# Mutating a minibinder against a Phd/YefM family antitoxin

The target is a bacterial Phd/YefM family antitoxin from a type II toxin-antitoxin system.

Target sequence: MRLDFIPLSMTELRTRPGEILDRVAEDHDAFLIERNGRQRACLVPISVFLPDISPARIARELDELEKCGEMTWTTITQEKEVAIRVKHSHGEKAYSIIITLPHNYPNSCPRVYVDDIDQNAPHRFTDGALCIFGVMSSWNPGRHTARDALVNARHWLDRYESWQHTGFWPQMRTSDGR

Starting binder sequence: QISFFFDDDDDGVVVVLFVDPDDDDDDPRATVTVFVEFGGELFLLAFFVDDDLSPDEINREASSRVRRVLRRPRQ

The predicted pose of the binder on its target:
Amino acid sequence: MRLDFIPLSMTELRTRPGEILDRVAEDHDAFLIERNGRQRACLVPISVFLPDISPARIARELDELEKCGEMTWTTITQEKEVAIRVKHSHGEKAYSIIITLPHNYPNSCPRVYVDDIDQNAPHRFTDGALCIFGVMSSWNPGRHTARDALVNARHWLDRYESWQHTGFWPQMRTSDGR
Amino acid sequence: QISFFFDDDDDGVVVVLFVDPDDDDDDPRATVTVFVEFGGELFLLAFFVDDDLSPDEINREASSRVRRVLRRPRQ
Repeated sequence: MRLDFIPLSMTELRTRPGEILDRVAEDHDAFLIERNGRQRACLVPISVFLPDISPARIARELDELEKCGEMTWTTITQEKEVAIRVKHSHGEKAYSIIITLPHNYPNSCPRVYVDDIDQNAPHRFTDGALCIFGVMSSWNPGRHTARDALVNARHWLDRYESWQHTGFWPQMRTSDGR
Repeated sequence: QISFFFDDDDDGVVVVLFVDPDDDDDDPRATVTVFVEFGGELFLLAFFVDDDLSPDEINREASSRVRRVLRRPRQ
């Protein structure tokens, strides 16, 4: 939704704060707050920040991930995508994993990124997302979750660490690894 | 559809709470969504609560979860 901003002075805001809040909340008005002729801040409807994925689905995803015992937190990107961040202990190493849910999640699979890995590591898309879904490990929108994406990311990390140690990426029998 | 809004005592922390009542499905729980702006990032919390919780109880649960998230080491 594109917002058309309505100028609002500090005097107007101080004088009628309840009316202004009601217009934002109920009428979806957006205000640009001006002080001394300078643009200082905005008042926007909360829906501007809501992701396309339903709150109930996000709650189920986060509940499922918490059952793994992983330290997680979630942010919303400027593109309004849900980014689930995981501090993952993988043996003696800790990885920062970012599971990004597309706007049409679960119809499209998550994109998964890992911070501070070798930039020459294979089996990643051009944008750095891990190649963790394929023909033999395909995404099933009706069944799979972000927890499944995390499981696949852990398998990718096993192979990555082997590759770092040996220079050889362990062969998979599936098309995902071949 | 019930929405709660509160402002934290801490400078630079804005917390907005949104409660979506049970949609009369088989699940009797309400969904709570919390937005937290802190350190230049927009955090999202989403969780279920029993639909018989009072607004004060929901606020306490949300505040507890926000404090846990903001205290977690993230680097």

All structures and binding outcomes described here are predicted by computation, not measured in a laboratory.

## Round 1: Phe43Leu and Phe47Val

With Phe43Leu and Phe47Val in the binder, predicted binding is far weaker than for the starting design, which remains the reference. Binder Phe43, on strand 3, lies against target Trp73 and Thr75, while binder Phe47 only grazes target Ala59. The variant cannot be placed reliably on the target, so its contacts are unknown. Losing the ring beside the tryptophan seems the likelier cause, though neither mutation is tested alone.

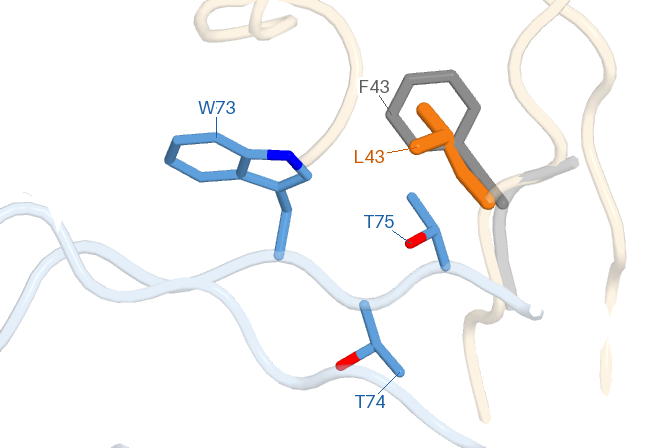
Phe43Leu laid onto the reference pose near target Trp73, Thr74 and Thr75, with the old side chain gray, the new one orange and target residues blue. Throughout, dashed lines are the polar contacts of just the one model drawn; the text counts only contacts that most of the models share.

## Round 2: Phe35Tyr, Leu44Tyr, Phe47Gly and Phe48His

Together, Phe35Tyr, Leu44Tyr, Phe47Gly and Phe48His make a much poorer predicted binder and are dropped. In the reference, binder Phe35 on strand 2 meets target Phe49, Leu50 and Ile76, and binder Leu44 on strand 3 nestles among target Ile58, Thr74, Ile76 and Val82. No dependable complex emerges for the variant. Hydroxyl groups may be costly to bury in these greasy sites, and glycine may loosen the strand.

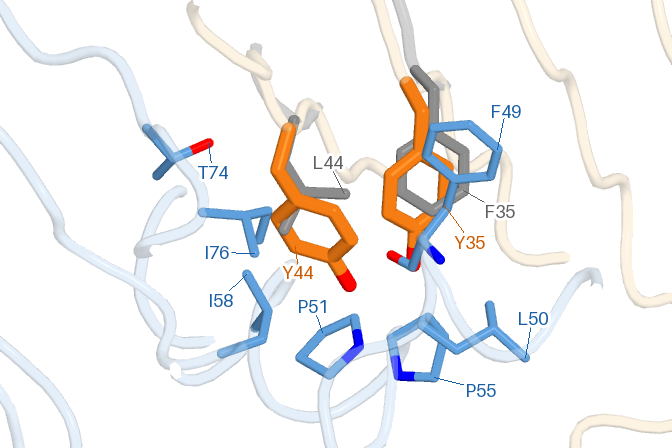
Leu44Tyr and Phe35Tyr, with target residues including Phe49, Leu50, Ile58 and Ile76.

## Round 3: Leu42Tyr and Ala46Ile

The pair Leu42Tyr and Ala46Ile is computed to be strongly unfavorable, so the reference stands. Both sit on strand 3, where binder Leu42 touches target Ile76 and hydrogen-bonds with it backbone to backbone, and binder Ala46 fits against target Ile58 and Ala59. Larger side chains could push the strand away, but the variant's placement is too uncertain to show this.

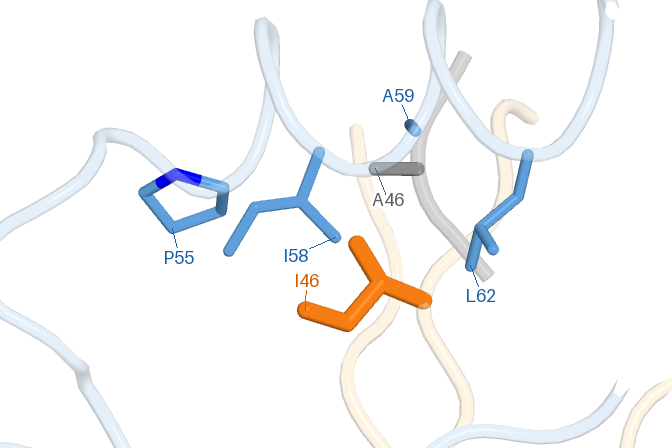
Ala46Ile beside target Pro55, Ile58, Ala59 and Leu62.

## Round 4: Glu37Leu, Ser54Thr and Pro73Ala

Glu37Leu, Ser54Thr and Pro73Ala give a far better predicted binder, which becomes the reference. Binder positions 37 and 54 have no consistent target contact before or after. In the binder's helix, Pro73 only brushes target Met71 and Lys87, whereas Ala73 rests on target Trp73. Binder Val69 also reaches that ring, as binder Arg74 leaves it. Proline cannot donate a helical backbone hydrogen bond, so replacing it may help the helix settle, although the other mutations could contribute.

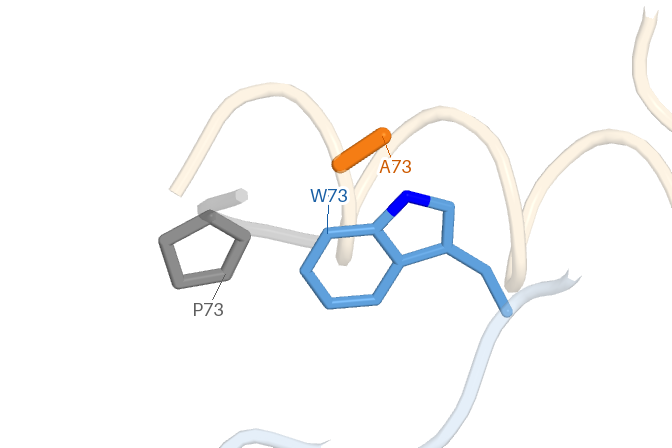
Pro73Ala near target Trp73, with the old binder laid onto the new pose.

## Round 5: Phe35Arg, Phe47Leu, Phe48Tyr and Arg72Phe

After Phe35Arg, Phe47Leu, Phe48Tyr and Arg72Phe, predicted binding is much weaker, and none is kept. The variant has no trustworthy pose, leaving only the old contacts as clues. Arginine at binder position 35 would bring a charge into a hydrophobic patch. Binder Arg72 leans on target Met71 and hydrogen-bonds to the backbone of target Thr72, a bond that a phenylalanine side chain cannot supply.

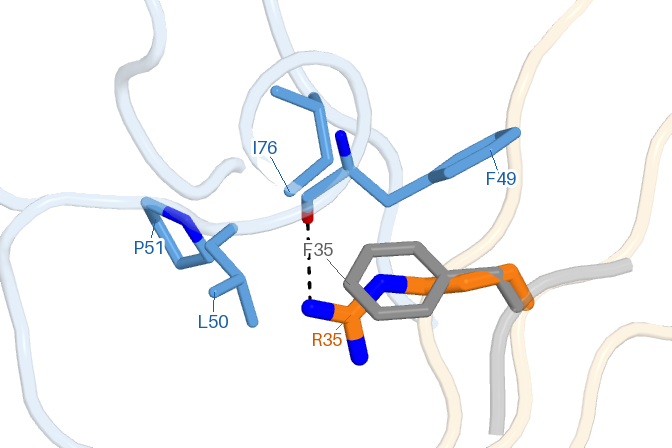
Phe35Arg with target Phe49, Leu50, Pro51 and Ile76.

## Round 6: Phe35Tyr, Phe43Glu and Phe48Met

Combining Phe35Tyr, Phe43Glu and Phe48Met is computed to be highly unfavorable, and the round 4 design stays the reference. Each replaced ring touches the target, including binder Phe48, which covers target Ala59 and Arg60. How the variant would sit is unresolved. Glutamate is plausibly a poor substitute for a ring against target Trp73, but any of the three could be responsible.

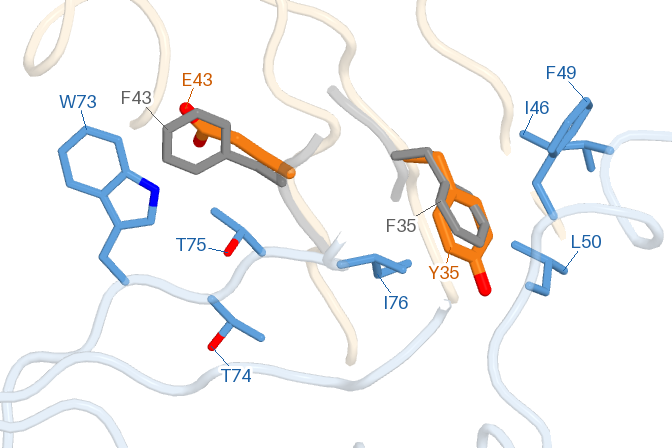
Phe35Tyr and Phe43Glu, with target residues including Phe49, Trp73, Thr75 and Ile76.

## Round 7: Val16Gly, Thr31Val, Ser64Arg and Val69Met

With Val16Gly, Thr31Val, Ser64Arg and Val69Met, predicted binding is stronger, and all four enter the reference. On strand 2, binder Thr31 touches target Pro55, and Val31 reaches target Ala56 as well. Exchanging a hydroxyl for a methyl probably suits this nonpolar spot. Binder Met69 keeps the contact with target Trp73, and binder positions 16 and 64 make no lasting contact. Elsewhere, binder Glu41 gains a salt bridge to target Arg85. The credit belongs to the set.

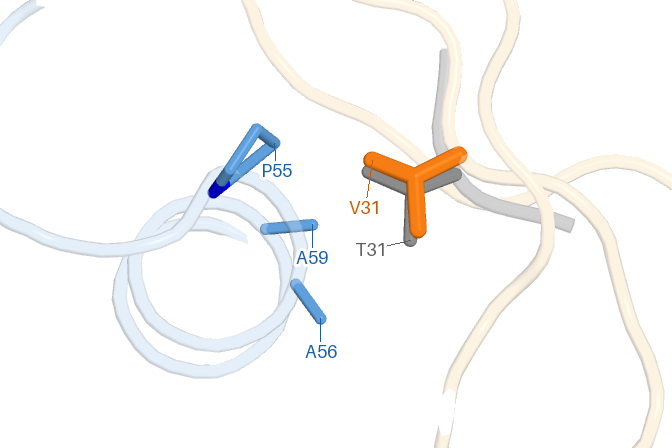
Thr31Val next to target Pro55, Ala56 and Ala59.

## Round 8: Gln1Trp, Leu44Phe, Met69Phe and Arg72Leu

Gln1Trp, Leu44Phe, Met69Phe and Arg72Leu yield a far poorer predicted binder and are discarded. Binder Phe44 retains leucine's partners and adds target Thr75, but binder Leu42 loses its packing and backbone bond with target Ile76, touching target Val48 instead. The bigger ring may pry the paired strands apart. Binder Leu72 still meets target Met71 but lacks arginine's salt bridge to target Glu66 and hydrogen bond to target Thr72, another plausible cost.

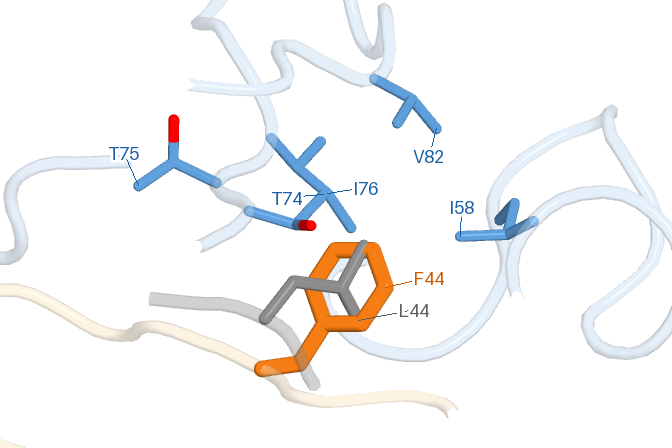
Leu44Phe among target Ile58, Thr74, Thr75, Ile76 and Val82.

## Round 9: Gln1Phe, Phe35Arg, Leu44Pro and Phe47Tyr

The set Gln1Phe, Phe35Arg, Leu44Pro and Phe47Tyr is computed to be very unfavorable, leaving the reference unchanged. Binder Leu44 pairs its backbone with target Thr74, and proline, which lacks an amide hydrogen and distorts strands, would be expected to disturb that pairing. Arginine again replaces the hydrophobic binder Phe35. Without a reliable model of this complex, both explanations remain inferences.

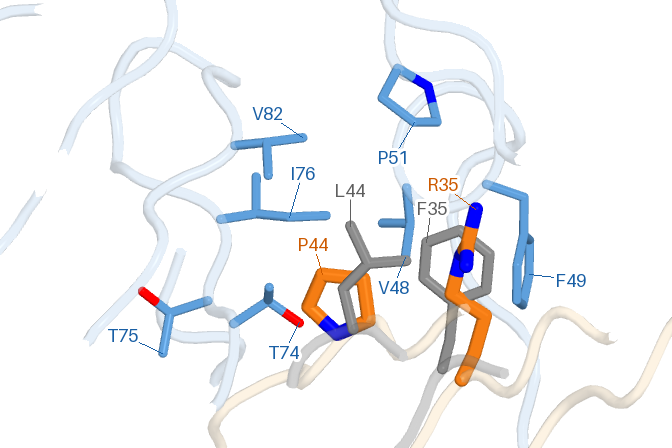
Leu44Pro and Phe35Arg, with target residues including Phe49, Thr74, Ile76 and Val82.

## Round 10: Asp9Thr and Phe43Trp

Asp9Thr and Phe43Trp make predicted binding weaker and are not carried forward. Binder position 9, in a loop, has no regular target partner in either form. Binder Trp43 lies on target Trp73 and Thr75 just as phenylalanine does, so the larger ring finds no new partner. The contacts do not explain the decline.

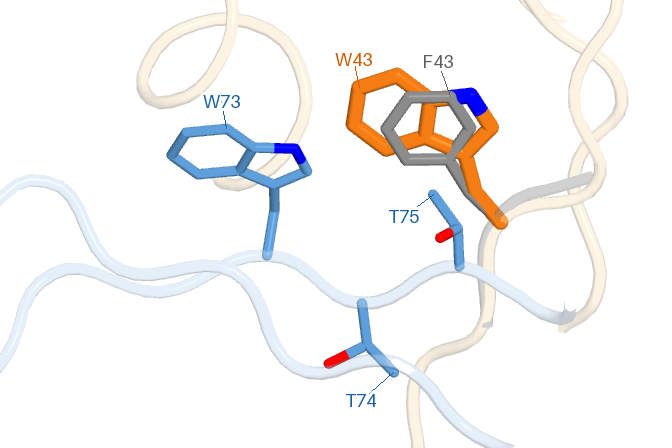
Phe43Trp alongside target Trp73, Thr74 and Thr75.

## Round 11: Ser3Phe, Asp20Glu, Leu44Ile and Met69Trp

The variant carrying Ser3Phe, Asp20Glu, Leu44Ile and Met69Trp is a much poorer predicted binder, so the reference holds. Binder Ile44 keeps the backbone bond to target Thr74 and touches target Ile76, but no longer packs against target Ile58, Thr74 or Val82. Binder Leu42 again lets go of target Ile76, while the other mutated positions keep their contacts as they were. Isoleucine branches closer to the backbone than leucine, which suggests that shape matters here even at equal size.

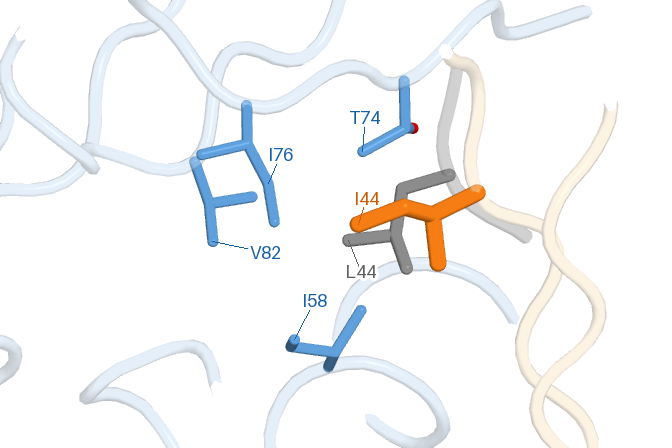
Leu44Ile with target Ile58, Thr74, Ile76 and Val82.

## Round 12: Glu41Lys and Phe43Tyr

Glu41Lys and Phe43Tyr leave predicted binding about the same, and the reference is retained. Binder Tyr43 preserves the contacts with target Trp73 and Thr75. Binder Lys41 replaces the salt bridge to target Arg85 with a nearby like charge. Either that bridge is worth little, as is common on protein surfaces, or the tyrosine offsets its loss.

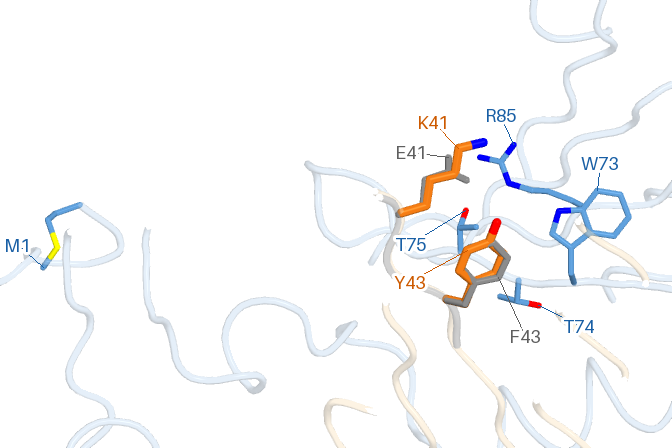
Phe43Tyr and Glu41Lys, with target residues including Trp73, Thr75 and Arg85.

## Round 13: Gln1Glu, Phe5Leu, Phe35Tyr and Phe47Pro

With Gln1Glu, Phe5Leu, Phe35Tyr and Phe47Pro, predicted binding is far weaker, and the set is dropped. The binder shifts on the target. Its Tyr35 touches target Leu50 and Pro51 but gives up target Phe49 and Ile76. Binder Pro47 now presses on target Pro55, Ile58 and Ala59, while binder Val31 loses its partners and binder Leu44 loses target Val82. The added hydroxyl or the proline in strand 3 could drive this rearrangement.

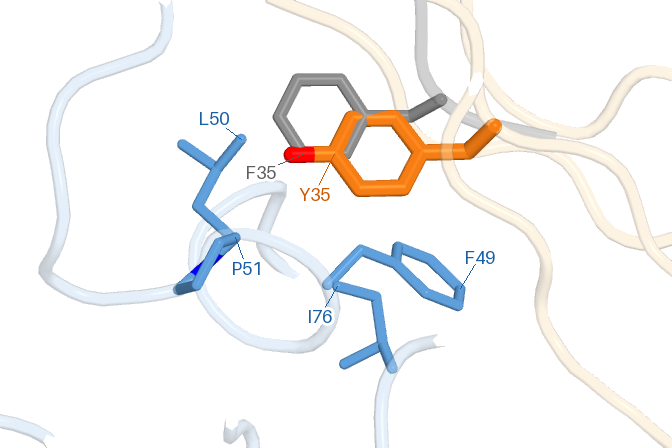
Phe35Tyr near target Phe49, Leu50, Pro51 and Ile76.

## Round 14: Val15Tyr, Val31Trp and Ala73Ser

Introducing Val15Tyr, Val31Trp and Ala73Ser is computed to be strongly unfavorable, and the reference stays. On strand 1, binder Val15 touches target Phe49, a contact that Tyr15 fails to hold. Binder Trp31 still meets target Pro55 and Ala56, and binder Ser73 still meets target Trp73. However, binder Phe35 parts from target Pro51 and binder Glu41 from target Arg85, suggesting that the added bulk may disturb the wider fit.

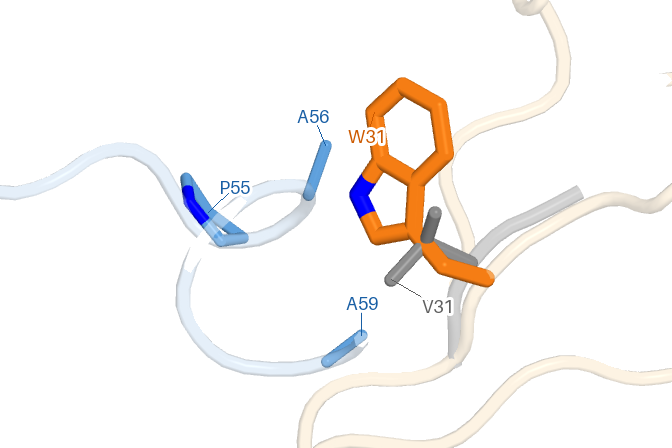
Val31Trp beside target Pro55, Ala56 and Ala59.

## Round 15: Phe6Arg and Pro28Asp

Phe6Arg and Pro28Asp produce a better predicted binder, the new reference. Neither loop position holds a target contact before or after. Elsewhere, the backbone of binder Gly39 gains a hydrogen bond to target Arg2, and binder Leu42 adds packing against target Val48. The effect seems indirect, perhaps because charged residues suit these loops, and the contacts do not reveal how it arises.

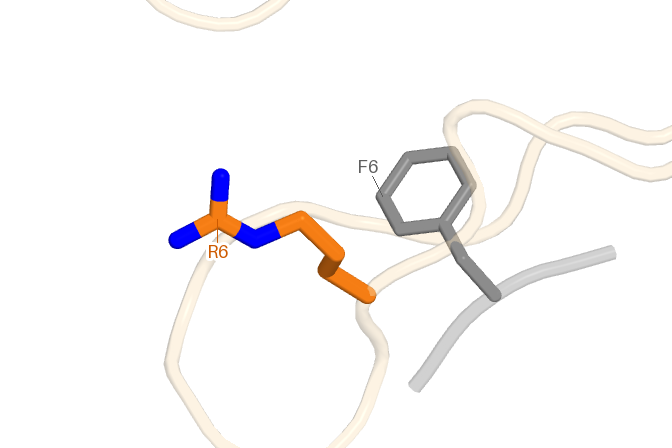
Phe6Arg with the old binder laid onto the new pose and no target residue near enough to draw.

## The final design

The round 15 design is the best overall and a far better predicted binder than the start, with a confidently modelled interface. It carries Glu37Leu, Ser54Thr and Pro73Ala from round 4, Val16Gly, Thr31Val, Ser64Arg and Val69Met from round 7, and Phe6Arg and Pro28Asp from round 15.

Final binder sequence: QISFFRDDDDDGVVVGLFVDPDDDDDDDRAVVTVFVLFGGELFLLAFFVDDDLTPDEINREASRRVRRMLRRARQ

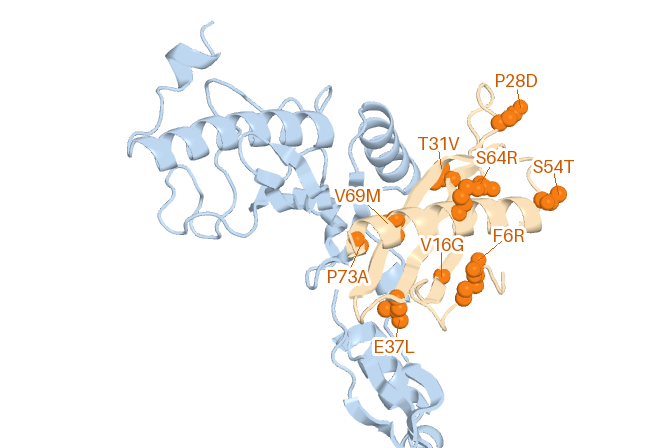
The whole final complex, with the target pale blue, the binder pale orange and side chains that differ from the start as orange spheres.

## What this target wants from a binder

The predictions favor a binder strand that pairs with the target's backbone, binder Leu42 with target Ile76 and binder Leu44 with target Thr74, surrounded by well-fitted hydrophobic side chains. Every round changes several residues, so preferences at single positions are inferred. Binder position 44 appears to need leucine to fit among target Ile58, Ile76 and Val82. Position 43 suits phenylalanine, or perhaps tyrosine, against target Trp73. The binder's small Ala46 and aromatic Phe48 cover the target helix around Ala59.

Beside this strand, the favored design sets its Phe35, Val15 and Phe18 against target Phe49, and its compact Val31 against target Pro55 and Ala56. Its helix brings Met69 and Ala73 to target Trp73, and Arg68 and Arg72 to the negative charge of target Glu66.

The predictions disfavor designs with tyrosine or arginine at binder position 35, with leucine, glutamate or tryptophan at 43, or with aromatic residues, isoleucine or proline at 44. They also argue against extra bulk at 15, 31 or 46, glycine or proline within strand 3, and hydrophobic replacements for binder Arg72. Positions away from the interface are worth varying, since every set computed to be favorable includes some and leaves strand 3 and binder Phe35 intact.